The target is the sulfurtransferase TusA.

Target sequence: MTTTKLDLTGLKCPLPALKTRKALKSVTPGDFLEVHCTDPLSVIDIPNLIRETGDKVEITERSDARIVFLIEKTNGTIDKSNNASPRT

Starting antibody, with each chain numbered sequentially: VH: QVQLVQSGAEVKKPGASVKVSCKGSGYISTDYSLHWVRQAPGQRLEWIGEIYTRVGKAKYNQKFKGRVTLTVDISASTAYMELSSLRSEDTAVYYCARSQTSPPGGSGEDIWGQGTLVTVSS VL: DVVMTQSPLSLPVTPGEPASISCRSSQSLVFLNGIIYLNWYLQKPGQSPQLLIYGVSNRASGVPDRFSGSGSGTDFTLKISRVEAEDVGVYYCMQDLQTPETFGQGTKVEIK

Backbone model:
Amino acid sequence: MTTTKLDLTGLKCPLPALKTRKALKSVTPGDFLEVHCTDPLSVIDIPNLIRETGDKVEITERSDARIVFLIEKTNGTIDKSNNASPRT
Amino acid sequence: QVQLVQSGAEVKKPGASVKVSCKGSGYISTDYSLHWVRQAPGQRLEWIGEIYTRVGKAKYNQKFKGRVTLTVDISASTAYMELSSLRSEDTAVYYCARSQTSPPGGSGEDIWGQGTLVTVSS
Amino acid sequence: DVVMTQSPLSLPVTPGEPASISCRSSQSLVFLNGIIYLNWYLQKPGQSPQLLIYGVSNRASGVPDRFSGSGSGTDFTLKISRVEAEDVGVYYCMQDLQTPETFGQGTKVEIK
């Protein structure tokens, strides 16, 4: 179990979410991606992205200067039916 | 002046616990994270963990999982590292160090405490 | 864990001469955004470590310009253009891309 750092400070919407999505392709299930952002919109964009991917996210630091997200890559067989309610 | 001041040296028996304090001054502690690093005699530096000081969330070196707890008292500008179930191989100098979390480019651990010698002997 | 390997482990120097220290990581320290997560520290005798270089090549505040860092991917170098007596100590490279953060073995620089 490892945590890999991704520094996206200074970047603005939509770049933090786009780069986070790309980075998650390189993260092994069971490992973590720690994303550092300064754009206040990231508190909306990053959680929305992670809801789509079926991974897990929490905010581990939030100050005037920086927002840090900890993202857990879920198992290698992400079941989209399990992550999305069937039909609703 | 920016500084980190740690608590004094400790001598412990195997199986005991130790709690090292790290008091920051001269800067806004919630703009930085704090790292804990140790150095056994004649050995390389070894990372223990990091705590984000505003939220109090920590991440740990899995080598120490279950034995180390990092905490912070924001009002006292003081961080703590508690290491339990001590063994002789835990004899080391323990350092706290701050790391800038502000954008961009990072800065590594730019300010270090003076170190706290913890000696574990039977 | 990312393994950091330094060379040489002992480096006796004459004051005024250059010095060069190599560091190799077991995996790339570059991740997507072009930032390279490699730092250099100096631990002078009896002192705490001090940051010299962060992000491969950026000198920390107060670090003289005789110190420079370079490298890419997995291979990194710290250079001291002209060693001074105050530069003695143990030099460590360190990666902070991936947990646990890991240090090299250290390179002891001393006056011969």

Every structure and binding outcome here is a computed prediction, with no experimental measurement behind it.

## VH Tyr52 to phenylalanine

In which direction does phenylalanine in place of VH Tyr52, in CDR-H2, push binding?

Result: Downward, by prediction, so the starting design remains the parent, meaning the best design so far. Tyr52 hydrogen-bonds to target Glu34 and rests against Glu34, Glu61 and Val68. Phenylalanine lacks the hydroxyl for that bond and lies against target Glu34 and Thr60 instead. The lost bond and altered packing may both contribute.

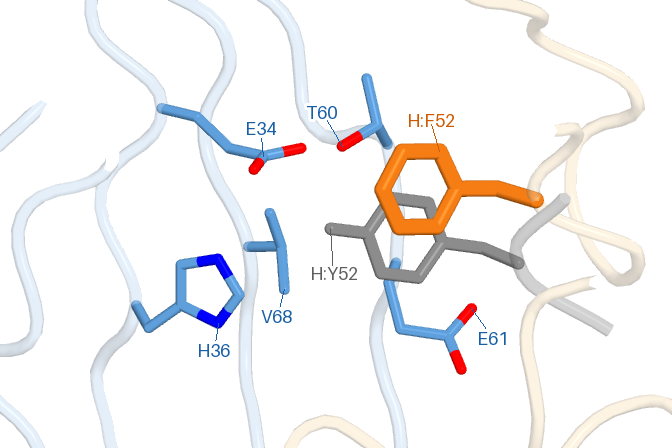
Phenylalanine (orange) in place of VH Tyr52 (gray), with target Glu34, Thr60, Glu61 and Val68 in blue. These views use one predicted model apiece and draw its polar contacts as dashes; some don't hold up in repeat predictions, and the text doesn't count them.

## VL Thr99 to asparagine

Would the variant with asparagine in place of VL Thr99, in CDR-L3, bind less well than the parent?

Result: Yes, it is predicted to bind far less well. Thr99 pairs its backbone with that of Thr3 in a target strand, while its side chain hydrogen-bonds to the same backbone and nestles against the residue. The variant cannot be placed reliably on the target, so its contacts are unknown. Threonine's short, branched shape may suit this strand pairing.

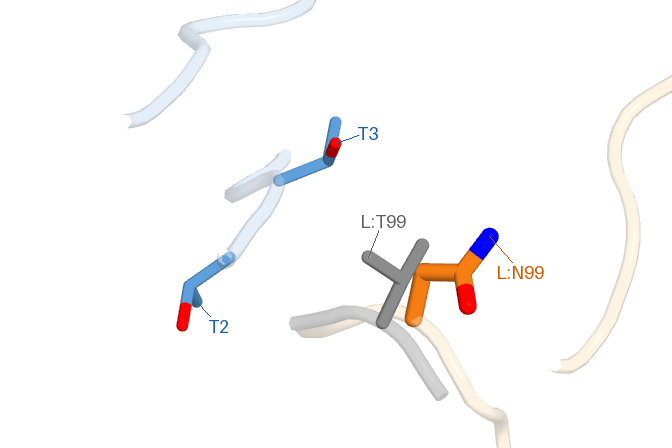
Asparagine in place of VL Thr99, with target Thr2 and Thr3.

## VH Gly106 to alanine

Is alanine in place of VH Gly106, in CDR-H3, beneficial, detrimental or neutral?

Result: Neutral for predicted binding, and the parent is kept. Gly106 only grazes target Asp7, and alanine makes no lasting contact. The added methyl group seems to have little to engage or disturb.

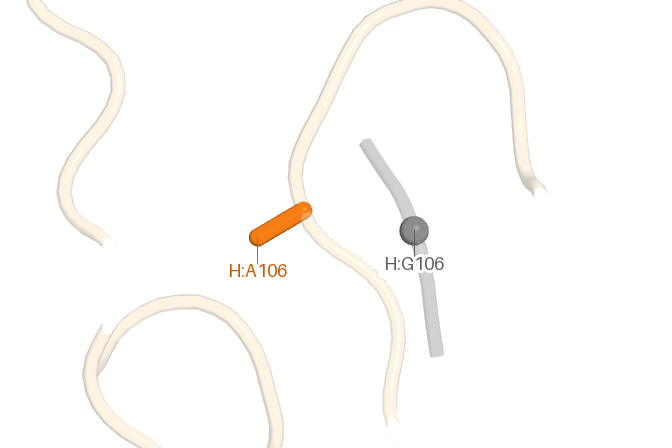
Alanine in place of VH Gly106, with no target residue near enough to show.

## VH Ser102 to tyrosine

Would tyrosine in place of VH Ser102, in CDR-H3, be a gain or a loss for binding?

Result: Neither one is predicted, so serine stays. The backbone of Ser102 hydrogen-bonds to target Arg66, whereas tyrosine finds no steady partner. A bond from VL Asn33 to the backbone of target Asp7 also disappears. The contacts do not explain why these losses cost so little.

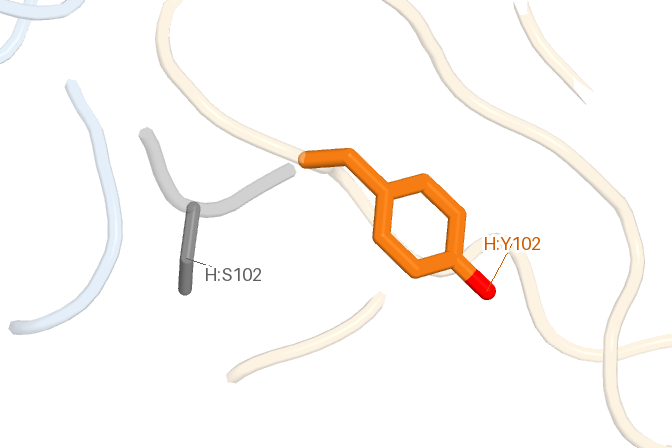
Tyrosine in place of VH Ser102, with the parent overlaid on the new pose and no target residue near enough to show.

## VL Glu101 to tyrosine

Assume tyrosine is introduced in place of VL Glu101, in CDR-L3. Is binding predicted to drop?

Result: No, it is predicted to rise, and this variant becomes the parent. Glutamate has no steady contact with the target, while tyrosine brushes target Lys5 and Glu34. Such light contact hardly explains the gain alone. Removing a negative charge near Glu34 may also help.

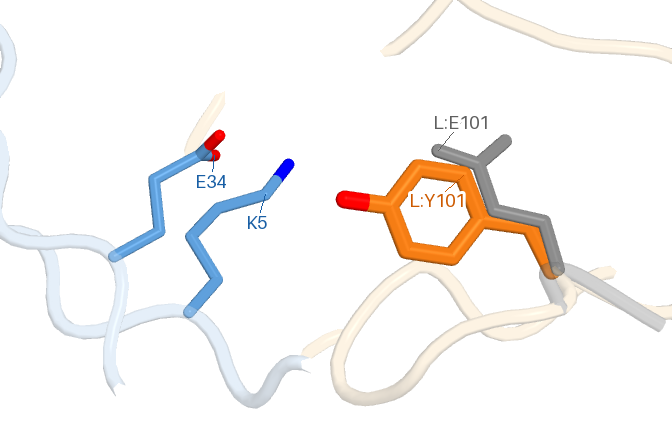
Tyrosine in place of VL Glu101, with target Lys5 and Glu34.

## VH Arg54 to glycine

Which way does glycine in place of VH Arg54, in CDR-H2, move binding?

Result: Nowhere; predicted binding stays put, and arginine is retained. Its side chain hydrogen-bonds to the backbone of target Arg62 and leans on Ser63. Glycine gives up these contacts but keeps the backbone bond to target Glu61, although neighbouring VH Thr53 loses its own. The arginine side chain appears dispensable.

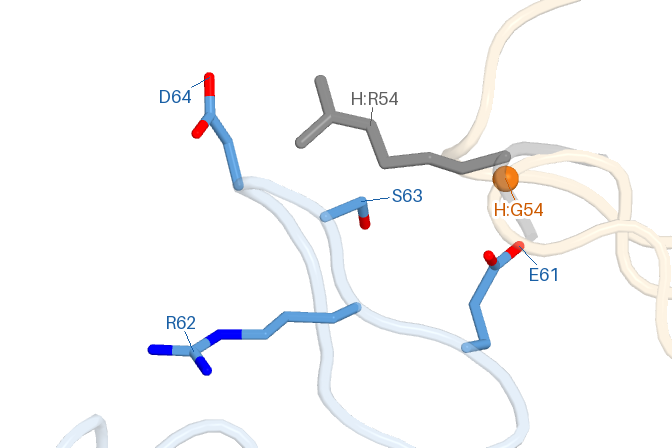
Glycine in place of VH Arg54, with target Glu61, Arg62, Ser63 and Asp64.

## VL Thr99 to asparagine, alongside VL Tyr101

With VL Tyr101 present, would a variant with asparagine in place of VL Thr99 bind less well than the parent?

Result: Yes, modelled binding is again much weaker. Threonine's hydrogen bonds and close fit with target Thr3 give way to a complex too uncertain to interpret. The improvement nearby in CDR-L3 does not seem to relax the preference for threonine.

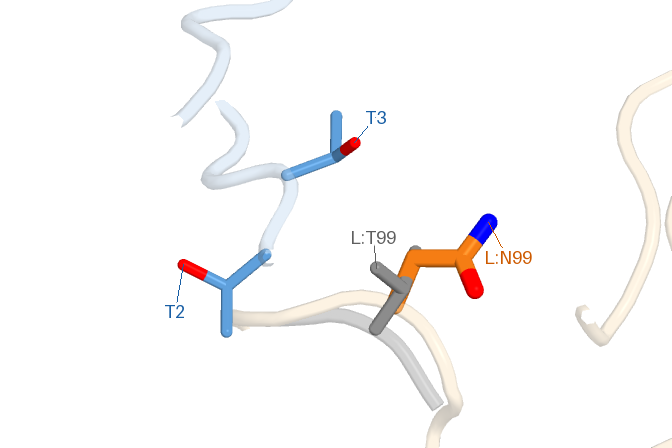
Asparagine in place of VL Thr99, shown beside target Thr2 and Thr3.

## VH Tyr52 to phenylalanine, alongside VL Tyr101

Which label fits phenylalanine in place of VH Tyr52 in the current parent: beneficial, detrimental or neutral?

Result: Neutral in this prediction, and tyrosine stays. The hydrogen bond to target Glu34 and the contact with Val68 vanish again, leaving the ring against Glu34, Thr60 and Glu61. VH Thr53 and Arg54 also lose their backbone bonds to target Glu61. VL Tyr101, however, now settles against target Lys5, which may offset the losses. The value of the hydroxyl seems to depend on the rest of the interface.

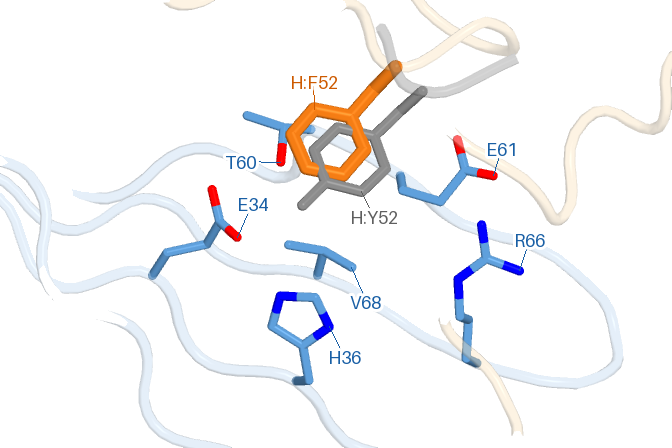
Phenylalanine in place of VH Tyr52, with target Glu34, Thr60, Glu61 and Val68.

## VL Thr99 to methionine

Would methionine in place of VL Thr99 be a gain or a loss?

Result: A large predicted loss. Methionine is long and flexible, with no hydroxyl to reproduce threonine's bond to the backbone of target Thr3. No trustworthy arrangement of the complex emerges, so new contacts cannot be assigned. Since polar asparagine and nonpolar methionine both fare badly, the site probably favors threonine's particular combination of shape and hydroxyl.

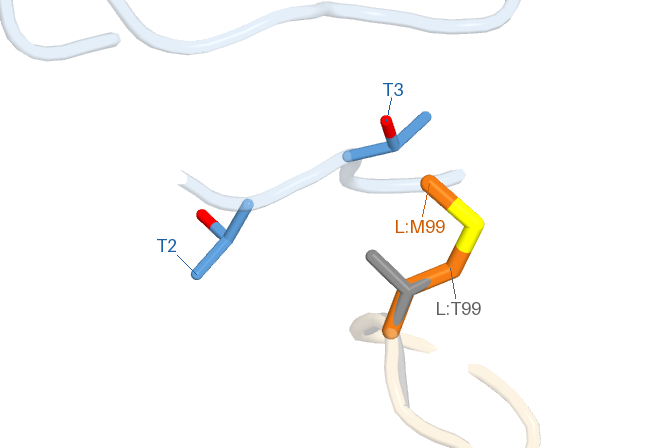
Methionine in place of VL Thr99, overlaid on the parent's pose, with target Thr2 and Thr3.

## VH Val55 to tryptophan

Suppose tryptophan is put in place of VH Val55, in CDR-H2. Is binding expected to fall?

Result: No, it is expected to rise, and the substitution is carried forward. Valine touches target Thr60 and Glu61 and bonds to Glu61 through its backbone. Tryptophan keeps these contacts, extends to target Ile59 and Arg62, and hydrogen-bonds to the Arg62 backbone. Its broad ring, with an NH donor, likely suits this stretch of strand well enough to outweigh a lost bond from VH Thr53 to target Glu61.

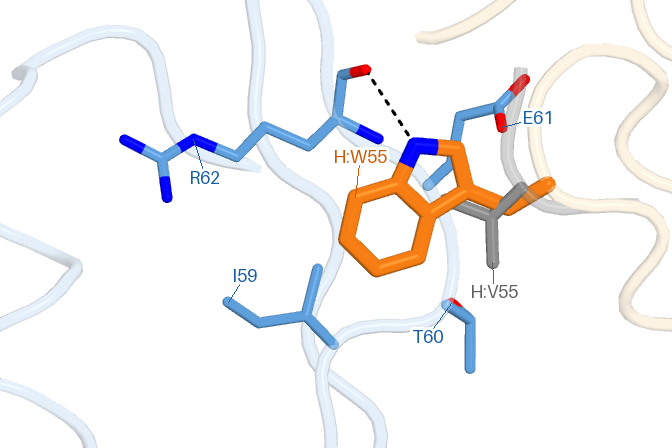
Tryptophan in place of VH Val55, with target Ile59, Thr60, Glu61 and Arg62.

## VL Phe31 to leucine

In which direction does leucine in place of VL Phe31, in CDR-L1, push binding?

Result: Downward, as modelled. Phenylalanine covers a largely nonpolar target patch formed by strand residues Thr4, Leu6 and Leu33 and helix residue Ala23. Leucine only skims Thr4, and VL Thr99 loses its packing against target Thr3. Although hydrophobic, leucine probably lacks the reach and flat surface to fill this site.

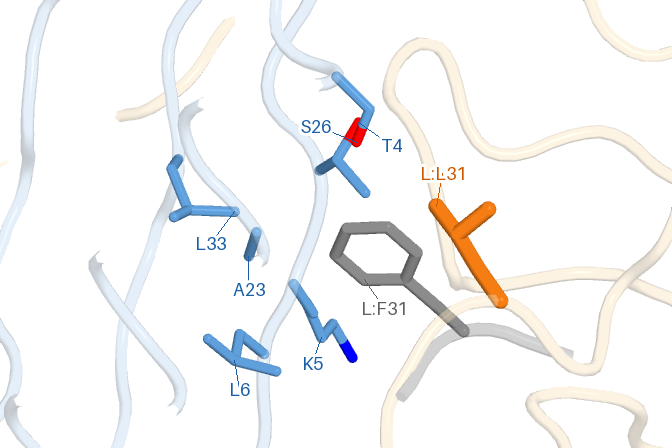
Leucine in place of VL Phe31, with target Thr4, Leu6, Ala23 and Leu33.

## VH Tyr52 to aspartate

Would the variant with aspartate in place of VH Tyr52 bind less well than the parent?

Result: Yes, far less well by prediction. Tyrosine's hydrogen bond to target Glu34 and all its ring contacts are gone, and a negative charge now sits close to target Glu61. VH Arg54 also loses contacts with target Glu61 and Ser63, as does VH Trp55 with target Ile59. Repulsion together with lost packing would explain why aspartate does more harm than phenylalanine, which keeps an uncharged ring.

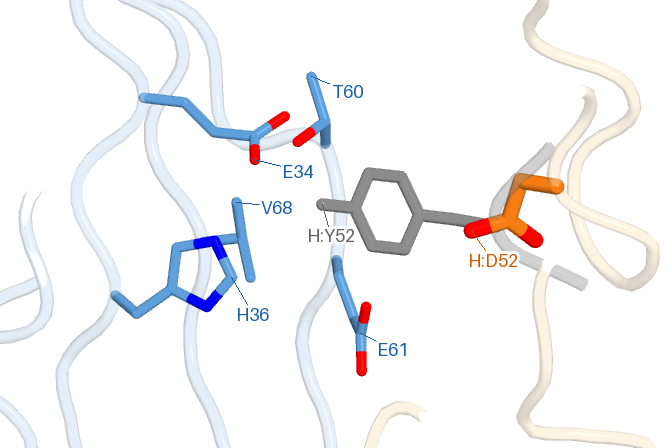
Aspartate in place of VH Tyr52, with target Glu34, Glu61 and Val68.

## VL Ile35 to threonine

Is threonine in place of VL Ile35, in CDR-L1, best labelled beneficial, detrimental or neutral?

Result: Beneficial for computed binding, making this variant the new parent. Isoleucine lies against target Asp7 but offers that charged residue only a nonpolar surface. Threonine preserves the contact and adds a hydrogen bond to Asp7. A similarly branched side chain with a hydroxyl is plausibly the better partner for a carboxylate.

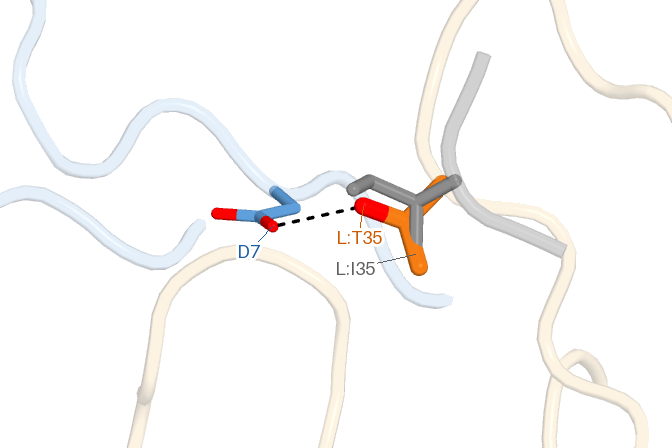
Threonine in place of VL Ile35, with target Asp7.

## VL Phe31 to tyrosine

Would tyrosine in place of VL Phe31 bring a gain or a loss?

Result: A predicted loss. Tyrosine retains phenylalanine's contacts with target Thr4, Leu6, Ala23 and Leu33 and adds a hydrogen bond to the Ala23 backbone, so the contacts alone do not explain the outcome. Stripping water from a hydroxyl to bury it in this nonpolar patch may cost more than the bond returns.

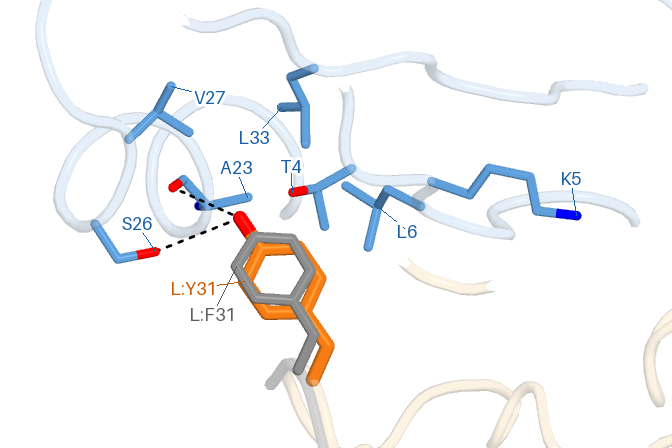
Tyrosine in place of VL Phe31, with target Thr4, Leu6, Ala23 and Leu33.

## VH Thr53 to isoleucine

Assume isoleucine is introduced in place of VH Thr53, in CDR-H2. Is binding predicted to drop?

Result: No, it is predicted to stay level, and threonine is kept. In the current parent, Thr53 again has its backbone bond to target Glu61, whereas isoleucine makes only glancing contact there. That bond comes and goes among the variants, which suggests it contributes little.

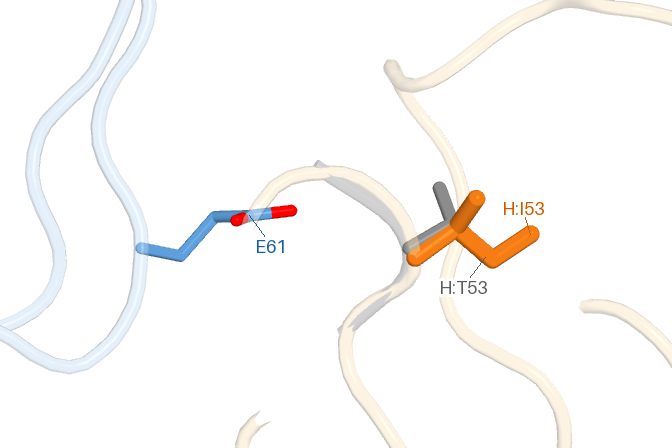
Isoleucine in place of VH Thr53, with target Glu61.

## The best design

The best design has tryptophan in place of VH Val55, threonine in place of VL Ile35 and tyrosine in place of VL Glu101. It is predicted to bind far better than the start, and its interface is modelled with confidence.

Final sequence: VH: QVQLVQSGAEVKKPGASVKVSCKGSGYISTDYSLHWVRQAPGQRLEWIGEIYTRWGKAKYNQKFKGRVTLTVDISASTAYMELSSLRSEDTAVYYCARSQTSPPGGSGEDIWGQGTLVTVSS VL: DVVMTQSPLSLPVTPGEPASISCRSSQSLVFLNGTIYLNWYLQKPGQSPQLLIYGVSNRASGVPDRFSGSGSGTDFTLKISRVEAEDVGVYYCMQDLQTPYTFGQGTKVEIK

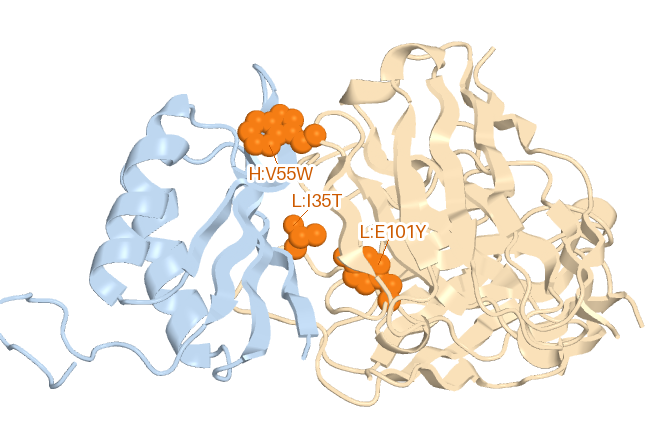
The final complex, with TusA in pale blue, the antibody in pale orange and the substituted side chains as orange spheres.

## What does TusA want from a binder?

Along the target's first strand, the predictions favor backbone pairing through VL Leu97 and Thr99, with threonine strongly preferred at VL 99 over asparagine or methionine. They favor a small hydrogen-bond donor at VL 35 facing target Asp7, and tyrosine over glutamate at VL 101. The nonpolar patch beside the target helix is best served by VL Phe31, with both the smaller leucine and the more polar tyrosine disfavored.

Across target Ile59 to Arg62, the predictions favor the broad ring of VH Trp55. Near target Glu34 and Glu61, they favor an aromatic residue at VH 52, most dependably tyrosine, and argue against a negative charge. VH 53, 54, 102 and 106 each tolerate the substitution tried, without a predicted gain.